Antibody variants against a clostridial ribosomal protein

The target was the HS6-type ribosomal protein (S12/L30/L7a) from Clostridia.

Target sequence: MADRIYSFLGLATKAGKIVSGEESCERALKKSLVSLVIVAEDASHNTKKKFLDACKFRNVEFRIFGQKDILGKFTGKNIRSVVAILDKSFSKRLVELIDSSVNNGCGGEDIGKD

Starting antibody Fv, numbered sequentially along each chain: VH: QVQLQESGPGLVKPSETLSLTCTVSGFSVKNQFLHWVRQAPGKGLEWLGVIFGDLGAIYNTPFTSRLTISVDTSKNQFSLKLSSVTAADTAVYYCARLFAFALLHWGQGTLVTVSS VL: EIVLTQSPDFQSVTPKEKVTITCRASQSVDDRLHWYQQKPDQSPKLLIKHATTLESGIPSRFSGSGSGTDFTLTINSLEAEDAATYYCQQGLSLPSTFGQGTKLEIK

All structures and changes in binding described here were computed, and none has been tested by experiment.

The first candidate made heavy-chain edits Asp54→Tyr and Arg97→Tyr in the starting design, the initial reference. Asp54, in CDR-H2, had grazed target His45, while Arg97, in CDR-H3, had hydrogen-bonded to target Asn103. Predicted affinity fell sharply, and the complex could not be modeled reliably. Losing arginine's long, flexible hydrogen-bond donor may have contributed.

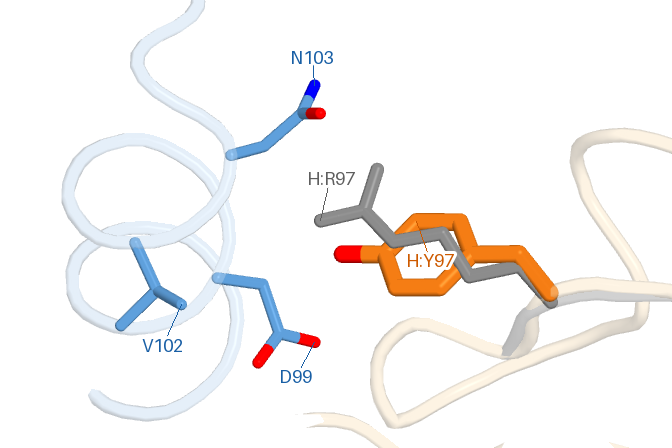
Heavy-chain Arg97→Tyr is overlaid on the reference pose, with the old side chain gray, the new one orange, and target Asp99, Val102 and Asn103 blue. Dashes in these pictures mark polar contacts in a single prediction; the discussion ignores those that don't recur across predictions.

The second candidate combined heavy-chain Phe99→Tyr and Phe101→Leu in CDR-H3. Phe99 had rested against target Asp99, Ser100 and Asn103, and Phe101 against target Glu61, Lys92 and Val95. There was a large fall in predicted affinity. With no dependable pose, neither the added hydroxyl nor the lost ring could be singled out.

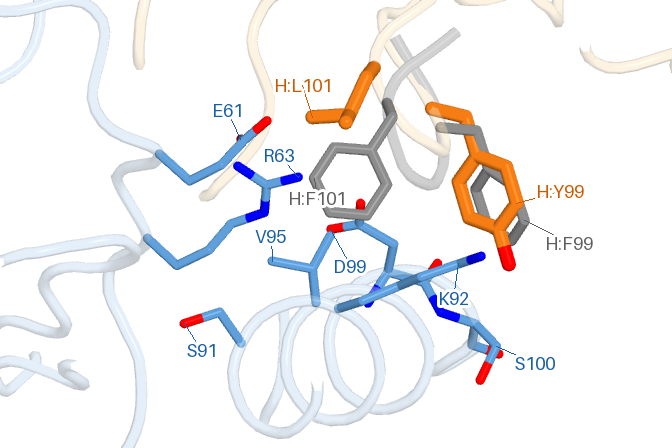
Heavy-chain Phe99→Tyr and Phe101→Leu appear with target Glu61, Lys92, Val95, Asp99 and Ser100.

The third candidate carried heavy-chain Asn31→Met and Arg97→Gln. These replaced a CDR-H1 residue lying against target Ile64 and the arginine bonded to target Asn103. Predicted affinity fell steeply, and the antibody's placement was uncertain. Two poor results without Arg97 suggested that it mattered, although each involved another edit.

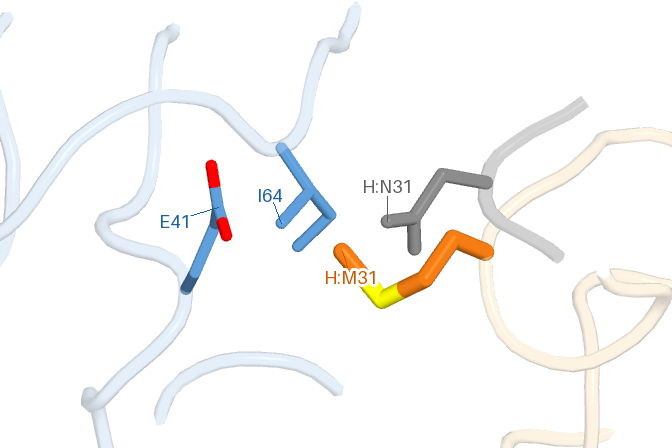
Heavy-chain Asn31→Met is shown beside target Glu41 and Ile64.

The fourth candidate paired heavy-chain Leu55→Val with light-chain Leu92→Trp. Leu55, in CDR-H2, had touched His45, Lys48 and Leu52 on a target helix and made a backbone hydrogen bond to target Lys49. Leu92, in CDR-L3, had touched target Asn59. Predicted affinity rose, and both edits entered the reference. In a shifted pose, valine packed against target Lys48, Lys49 and Leu52, while tryptophan kept the Asn59 contact. Compact valine may have fitted the helix's leucine and lysine hydrocarbon stems better, or the broad indole may have covered Asn59 more fully.

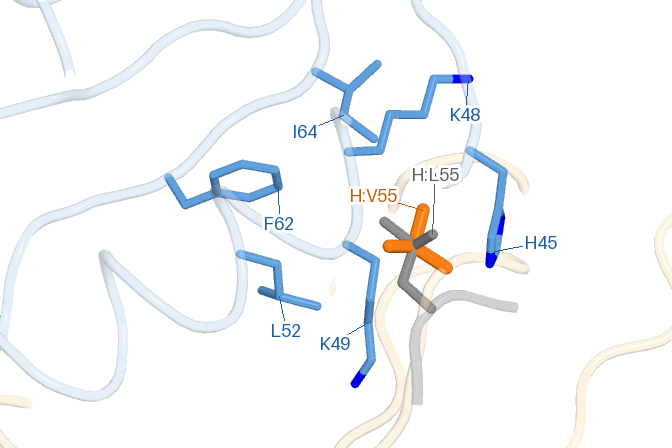
Heavy-chain Leu55→Val is shown with target His45, Lys48, Lys49 and Leu52.

The fifth candidate introduced heavy-chain Phe99→His and Phe101→Gly. The former ring had contacted target Asp99, Ser100 and Asn103, and the latter target Glu61, Lys92 and Val95. Predicted affinity fell far below that of the reference, and no trustworthy pose emerged. Removing both phenyl rings may have left CDR-H3 with too little packing surface.

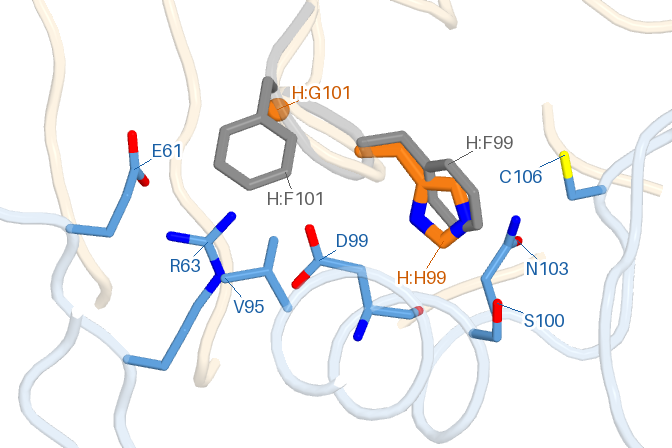
Heavy-chain Phe99→His and Phe101→Gly are overlaid on the reference pose near target Glu61, Val95, Asp99 and Ser100.

The sixth candidate had heavy-chain Ser28→Arg and light-chain Ser93→Phe. Ser28, in CDR-H1, had lacked a consistent partner, and Ser93, in CDR-L3, had only brushed target Asn59. Predicted affinity was essentially unchanged, so neither edit was kept. Arginine found no partner either, while phenylalanine packed against Asn59, where extra contact apparently added little.

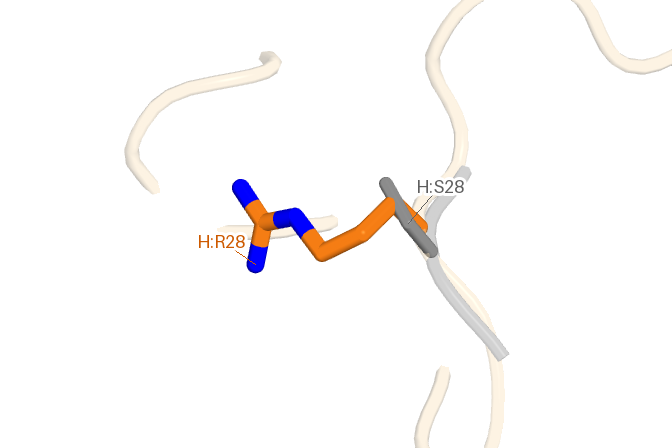
Heavy-chain Ser28→Arg is shown with no target residue near enough to draw.

The seventh candidate made heavy-chain Phe101→Gly and Ala102→Gly. Phe101 had lain against target Glu61, Lys92 and Val95, whereas Ala102 had made no lasting contact. Predicted affinity held about level, and the reference stayed. The pose shifted, leaving Gly101 just grazing target Arg63 and heavy-chain Phe52 parted from target Leu52. However, heavy-chain Arg97 gained a hydrogen bond to the backbone of target Asp99, and heavy-chain Ala100 met target Glu96, perhaps compensating. The ring at 101 thus seemed dispensable, which cast suspicion on the Phe99 edits in the second and fifth candidates.

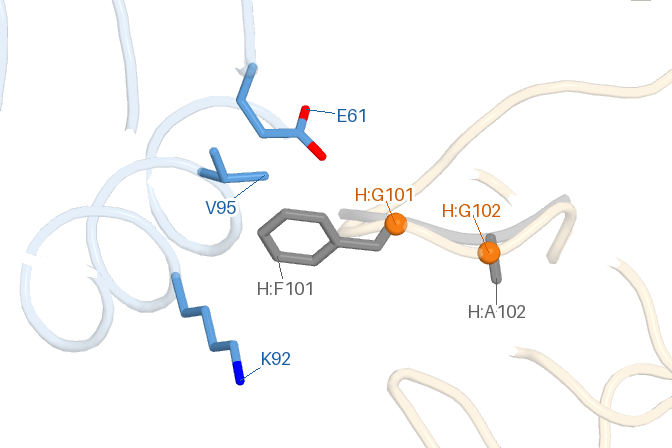
Heavy-chain Phe101→Gly and Ala102→Gly appear with target Glu61, Lys92 and Val95.

The eighth candidate combined light-chain Arg32→Asn and Trp92→Val. Arg32, in CDR-L1, had formed a salt bridge with target Glu61, and Trp92 had covered target Asn59. Predicted affinity hardly moved, and the edits were left behind. The bridge vanished and valine only skimmed Asn59, while heavy-chain Phe33 gained contact with target Lys56. Either the lost interactions were worth little or the new packing offset them.

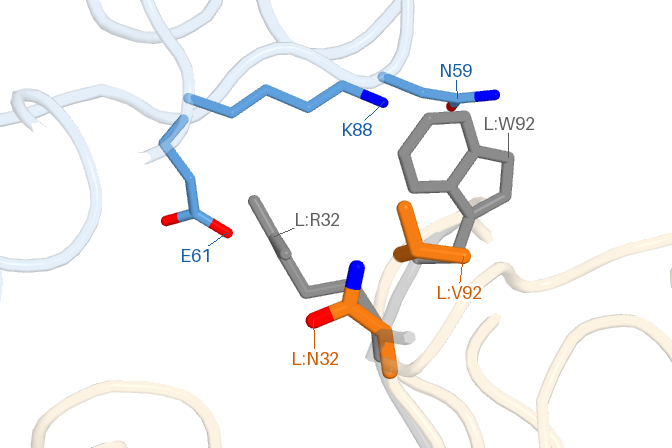
Light-chain Arg32→Asn and Trp92→Val appear with target Asn59, Glu61 and Lys88.

The ninth candidate carried heavy-chain Phe33→Asn and Phe101→Met. Phe33, in CDR-H1, had leaned on Phe62 in a target strand, and Phe101 on target Glu61, Lys92 and Val95. A rise in predicted affinity made this the reference. Asn33 hydrogen-bonded to the backbone of Phe62, and methionine kept the partners of the ring it replaced. Heavy-chain Arg97 and Ala100 gained the same contacts as in the seventh candidate. Flexible methionine may have let CDR-H3 settle without sacrificing packing, though the new bond to the strand could also explain the gain.

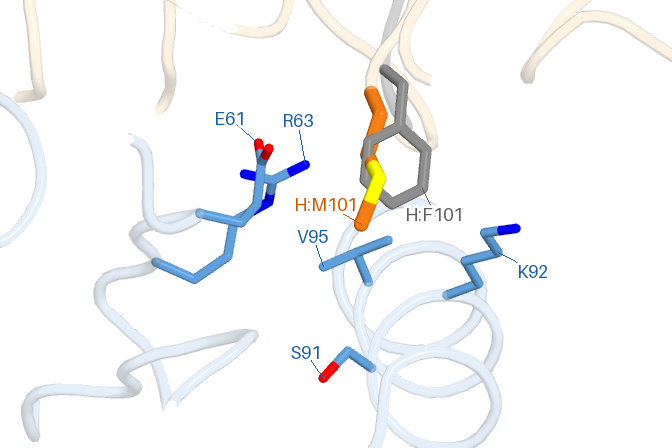
Heavy-chain Phe101→Met is shown among target Glu61, Arg63, Lys92 and Val95.

The tenth candidate introduced heavy-chain Asn33→Glu and Ile58→Phe. Asn33 had bonded to the backbone of target Phe62, and Ile58, in CDR-H2, had touched target Lys56. Predicted affinity rose, and both edits were carried forward. Phe58 spanned target Leu52 and Lys56, a plausible gain because an aromatic face suits both leucine and the stem of lysine. Glu33 lost the backbone bond and sat near the like charge of target Glu61, so its contacts did not explain the improvement.

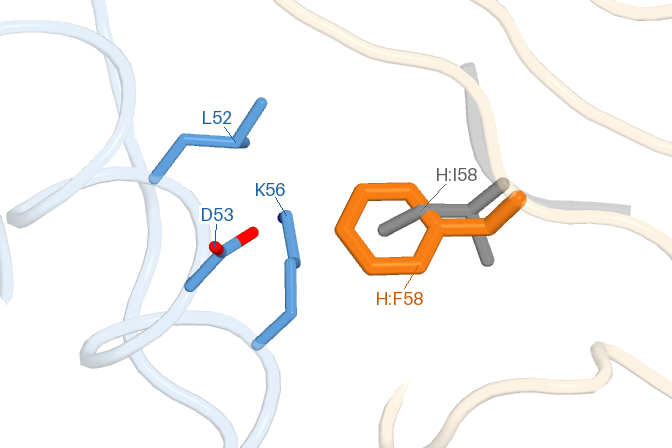
Heavy-chain Ile58→Phe is shown beside target Leu52, Asp53 and Lys56.

The eleventh candidate paired heavy-chain Gln32→Leu with Gly56→Phe. Gln32, in CDR-H1, had packed against target Val102, while Gly56, in CDR-H2, had lightly touched target Lys49 and Leu52. Predicted affinity fell a long way. Leu32 lost contact, and Phe56 settled on target Leu52 and Lys56. Elsewhere in the heavy chain, Phe58 left target Leu52, Phe52 moved from target Lys56 to Phe62 and Ile64, and Glu33 formed a salt bridge with Lys56. The added ring may have crowded its neighbors, or losing the Val102 contact may have been costly.

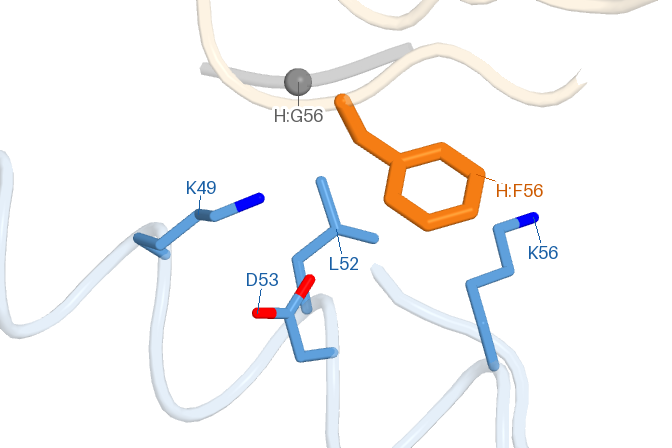
Heavy-chain Gly56→Phe appears with target Lys49, Leu52, Asp53 and Lys56.

The twelfth candidate made heavy-chain Phe52→Leu and Ala100→Ser. Phe52, in CDR-H2, had contacted target Leu52 and Lys56. Ala100 had touched target Glu96 and hydrogen-bonded through its backbone to target Asp99. The fall in predicted affinity was large. The new leucine lay against target Leu52, Phe62 and Ile64, while serine kept the backbone bond but lost Glu96. Poorer packing on either helix was a possible cause. Heavy-chain Glu33 again gained a salt bridge to target Lys56, and again this did not rescue the design.

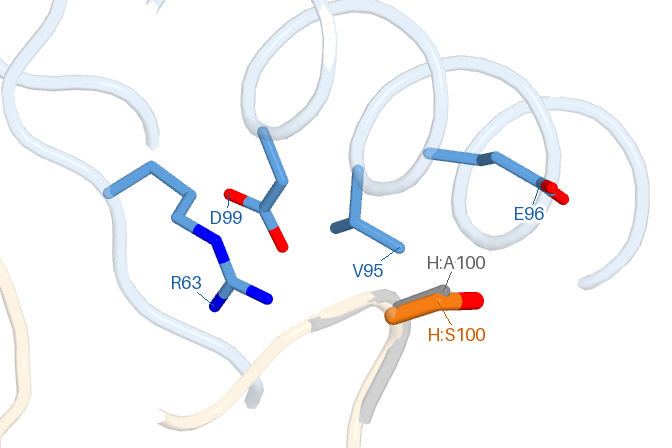
Heavy-chain Ala100→Ser is shown with target Arg63, Val95, Glu96 and Asp99.

The thirteenth candidate had heavy-chain Phe99→His and light-chain Leu94→Ser. Phe99 had covered target Asp99 and Ser100, and Leu94, in CDR-L3, had touched target Lys56. Predicted affinity fell. Histidine stayed against Asp99 and hydrogen-bonded to Ser100, but the light-chain serine had no stable contact. The new bond probably did not repay the nonpolar surface lost at one or both sites.

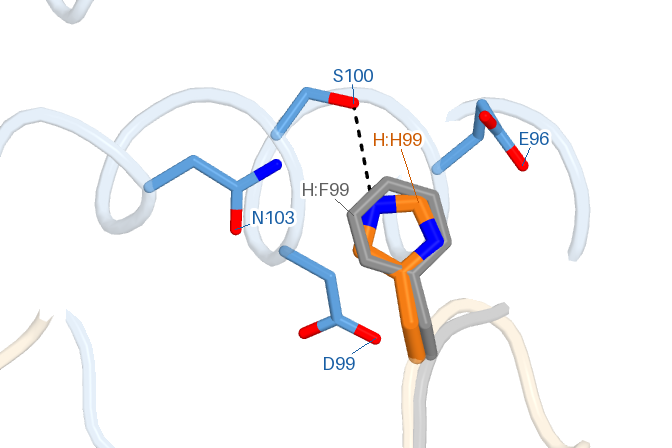
Heavy-chain Phe99→His appears beside target Glu96, Asp99, Ser100 and Asn103.

The fourteenth candidate combined heavy-chain Phe27→Leu and Leu98→Asp. Phe27, in CDR-H1, had rested on target Val102, and Leu98, in CDR-H3, had brushed target Glu61, Arg63 and Asp99. Predicted affinity fell sharply, leaving no reliable pose to inspect. A carboxylate near two acidic target residues may have been repelled, though the lost ring could also have mattered.

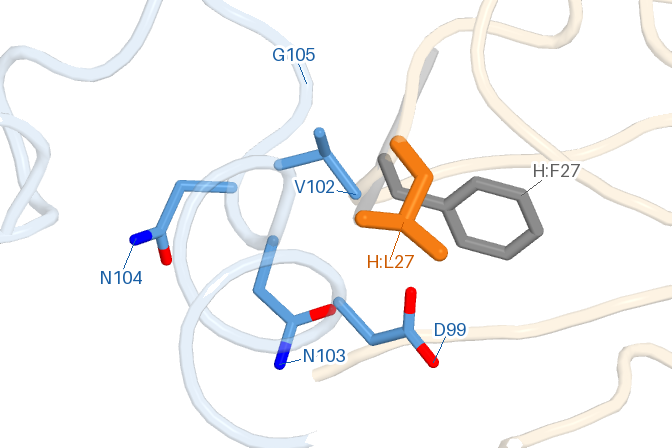
Heavy-chain Phe27→Leu is overlaid on the reference pose near target Val102, Asn103, Asn104 and Gly105.

The fifteenth candidate carried heavy-chain Phe99→Leu and light-chain Asp31→Glu. Phe99 had lain over target Asp99 and Ser100, while Asp31, in CDR-L1, had formed a salt bridge with target Lys92. Predicted affinity fell steeply. Leucine touched target Asp99 and Asn103, and glutamate lost the bridge despite keeping the charge. Heavy-chain Arg97 also lost its bond to the target Asp99 backbone, and heavy-chain Ala100 left target Glu96. Shape and reach apparently mattered at one or both edited sites.

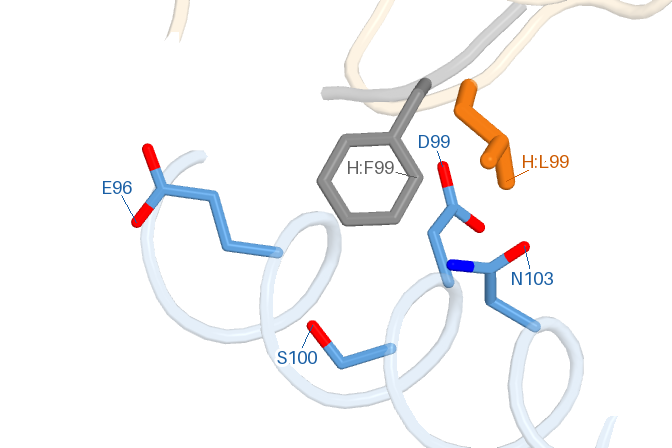
Heavy-chain Phe99→Leu is shown with target Glu96, Asp99, Ser100 and Asn103.

The sixteenth candidate introduced heavy-chain Ala100→Asn and light-chain Lys49→Asn. Ala100 had contacted target Glu96 and Asp99, and the framework residue Lys49 had just grazed Glu96. Predicted affinity stayed about the same, and the reference was retained. Asn100 preserved both the Glu96 packing and the backbone bond to Asp99, which may explain why it was tolerated. Heavy-chain Val55 gained a backbone bond to target His45, and heavy-chain Glu33 no longer sat near target Glu61, without evident net benefit.

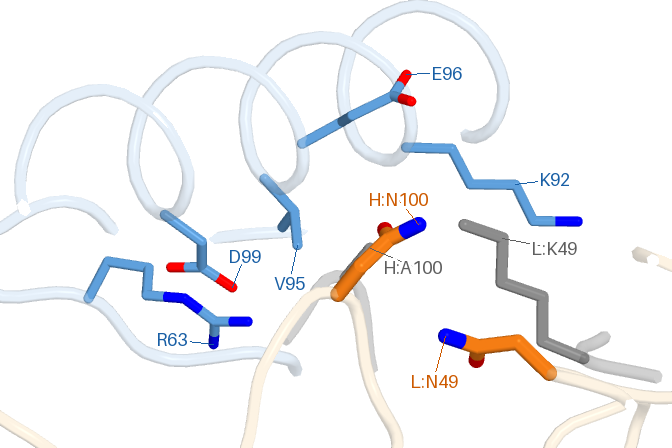
Heavy-chain Ala100→Asn and light-chain Lys49→Asn appear with target Lys92, Val95, Glu96 and Asp99.

The best design overall was the tenth candidate, whose predicted affinity was far above that of the start. It carried heavy-chain Phe33→Glu, Leu55→Val, Ile58→Phe and Phe101→Met, with light-chain Leu92→Trp.

Final sequence: VH: QVQLQESGPGLVKPSETLSLTCTVSGFSVKNQELHWVRQAPGKGLEWLGVIFGDVGAFYNTPFTSRLTISVDTSKNQFSLKLSSVTAADTAVYYCARLFAMALLHWGQGTLVTVSS VL: EIVLTQSPDFQSVTPKEKVTITCRASQSVDDRLHWYQQKPDQSPKLLIKHATTLESGIPSRFSGSGSGTDFTLTINSLEAEDAATYYCQQGWSLPSTFGQGTKLEIK

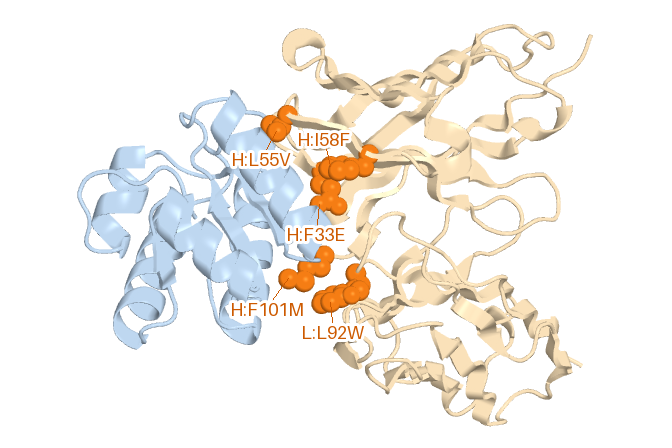
The whole final complex is shown with the target pale blue, the antibody pale orange, and side chains that differ from the start as orange spheres.

Because edits came in pairs, the preferences of single positions remained inferences. Along the target helix from His45 to Lys56, the predictions favored nonpolar packing: compact valine at heavy-chain 55, aromatic rings at heavy-chain 52 and 58, and leucine at light-chain 94, with heavy-chain 56 left as glycine. From target Lys92 to Asn103, they favored heavy-chain Arg97 for hydrogen bonds, Phe99 for a flat nonpolar face, flexible Met101, and alanine or asparagine at 100 touching target Glu96. Heavy-chain Phe27 and Gln32 covered target Val102, while light-chain Asp30 and Asp31 paired with target Lys88 and Lys92. Heavy-chain 33 accepted polar side chains, and light-chain 32, 92 and 93 appeared tolerant.

The predictions argued against replacing heavy-chain Arg97 or Phe99 and, less certainly, against bulk at heavy-chain 56, negative charge at heavy-chain 98 or a longer acid at light-chain 31. They favored keeping well-fitted packing over trading it for an extra hydrogen bond or salt bridge.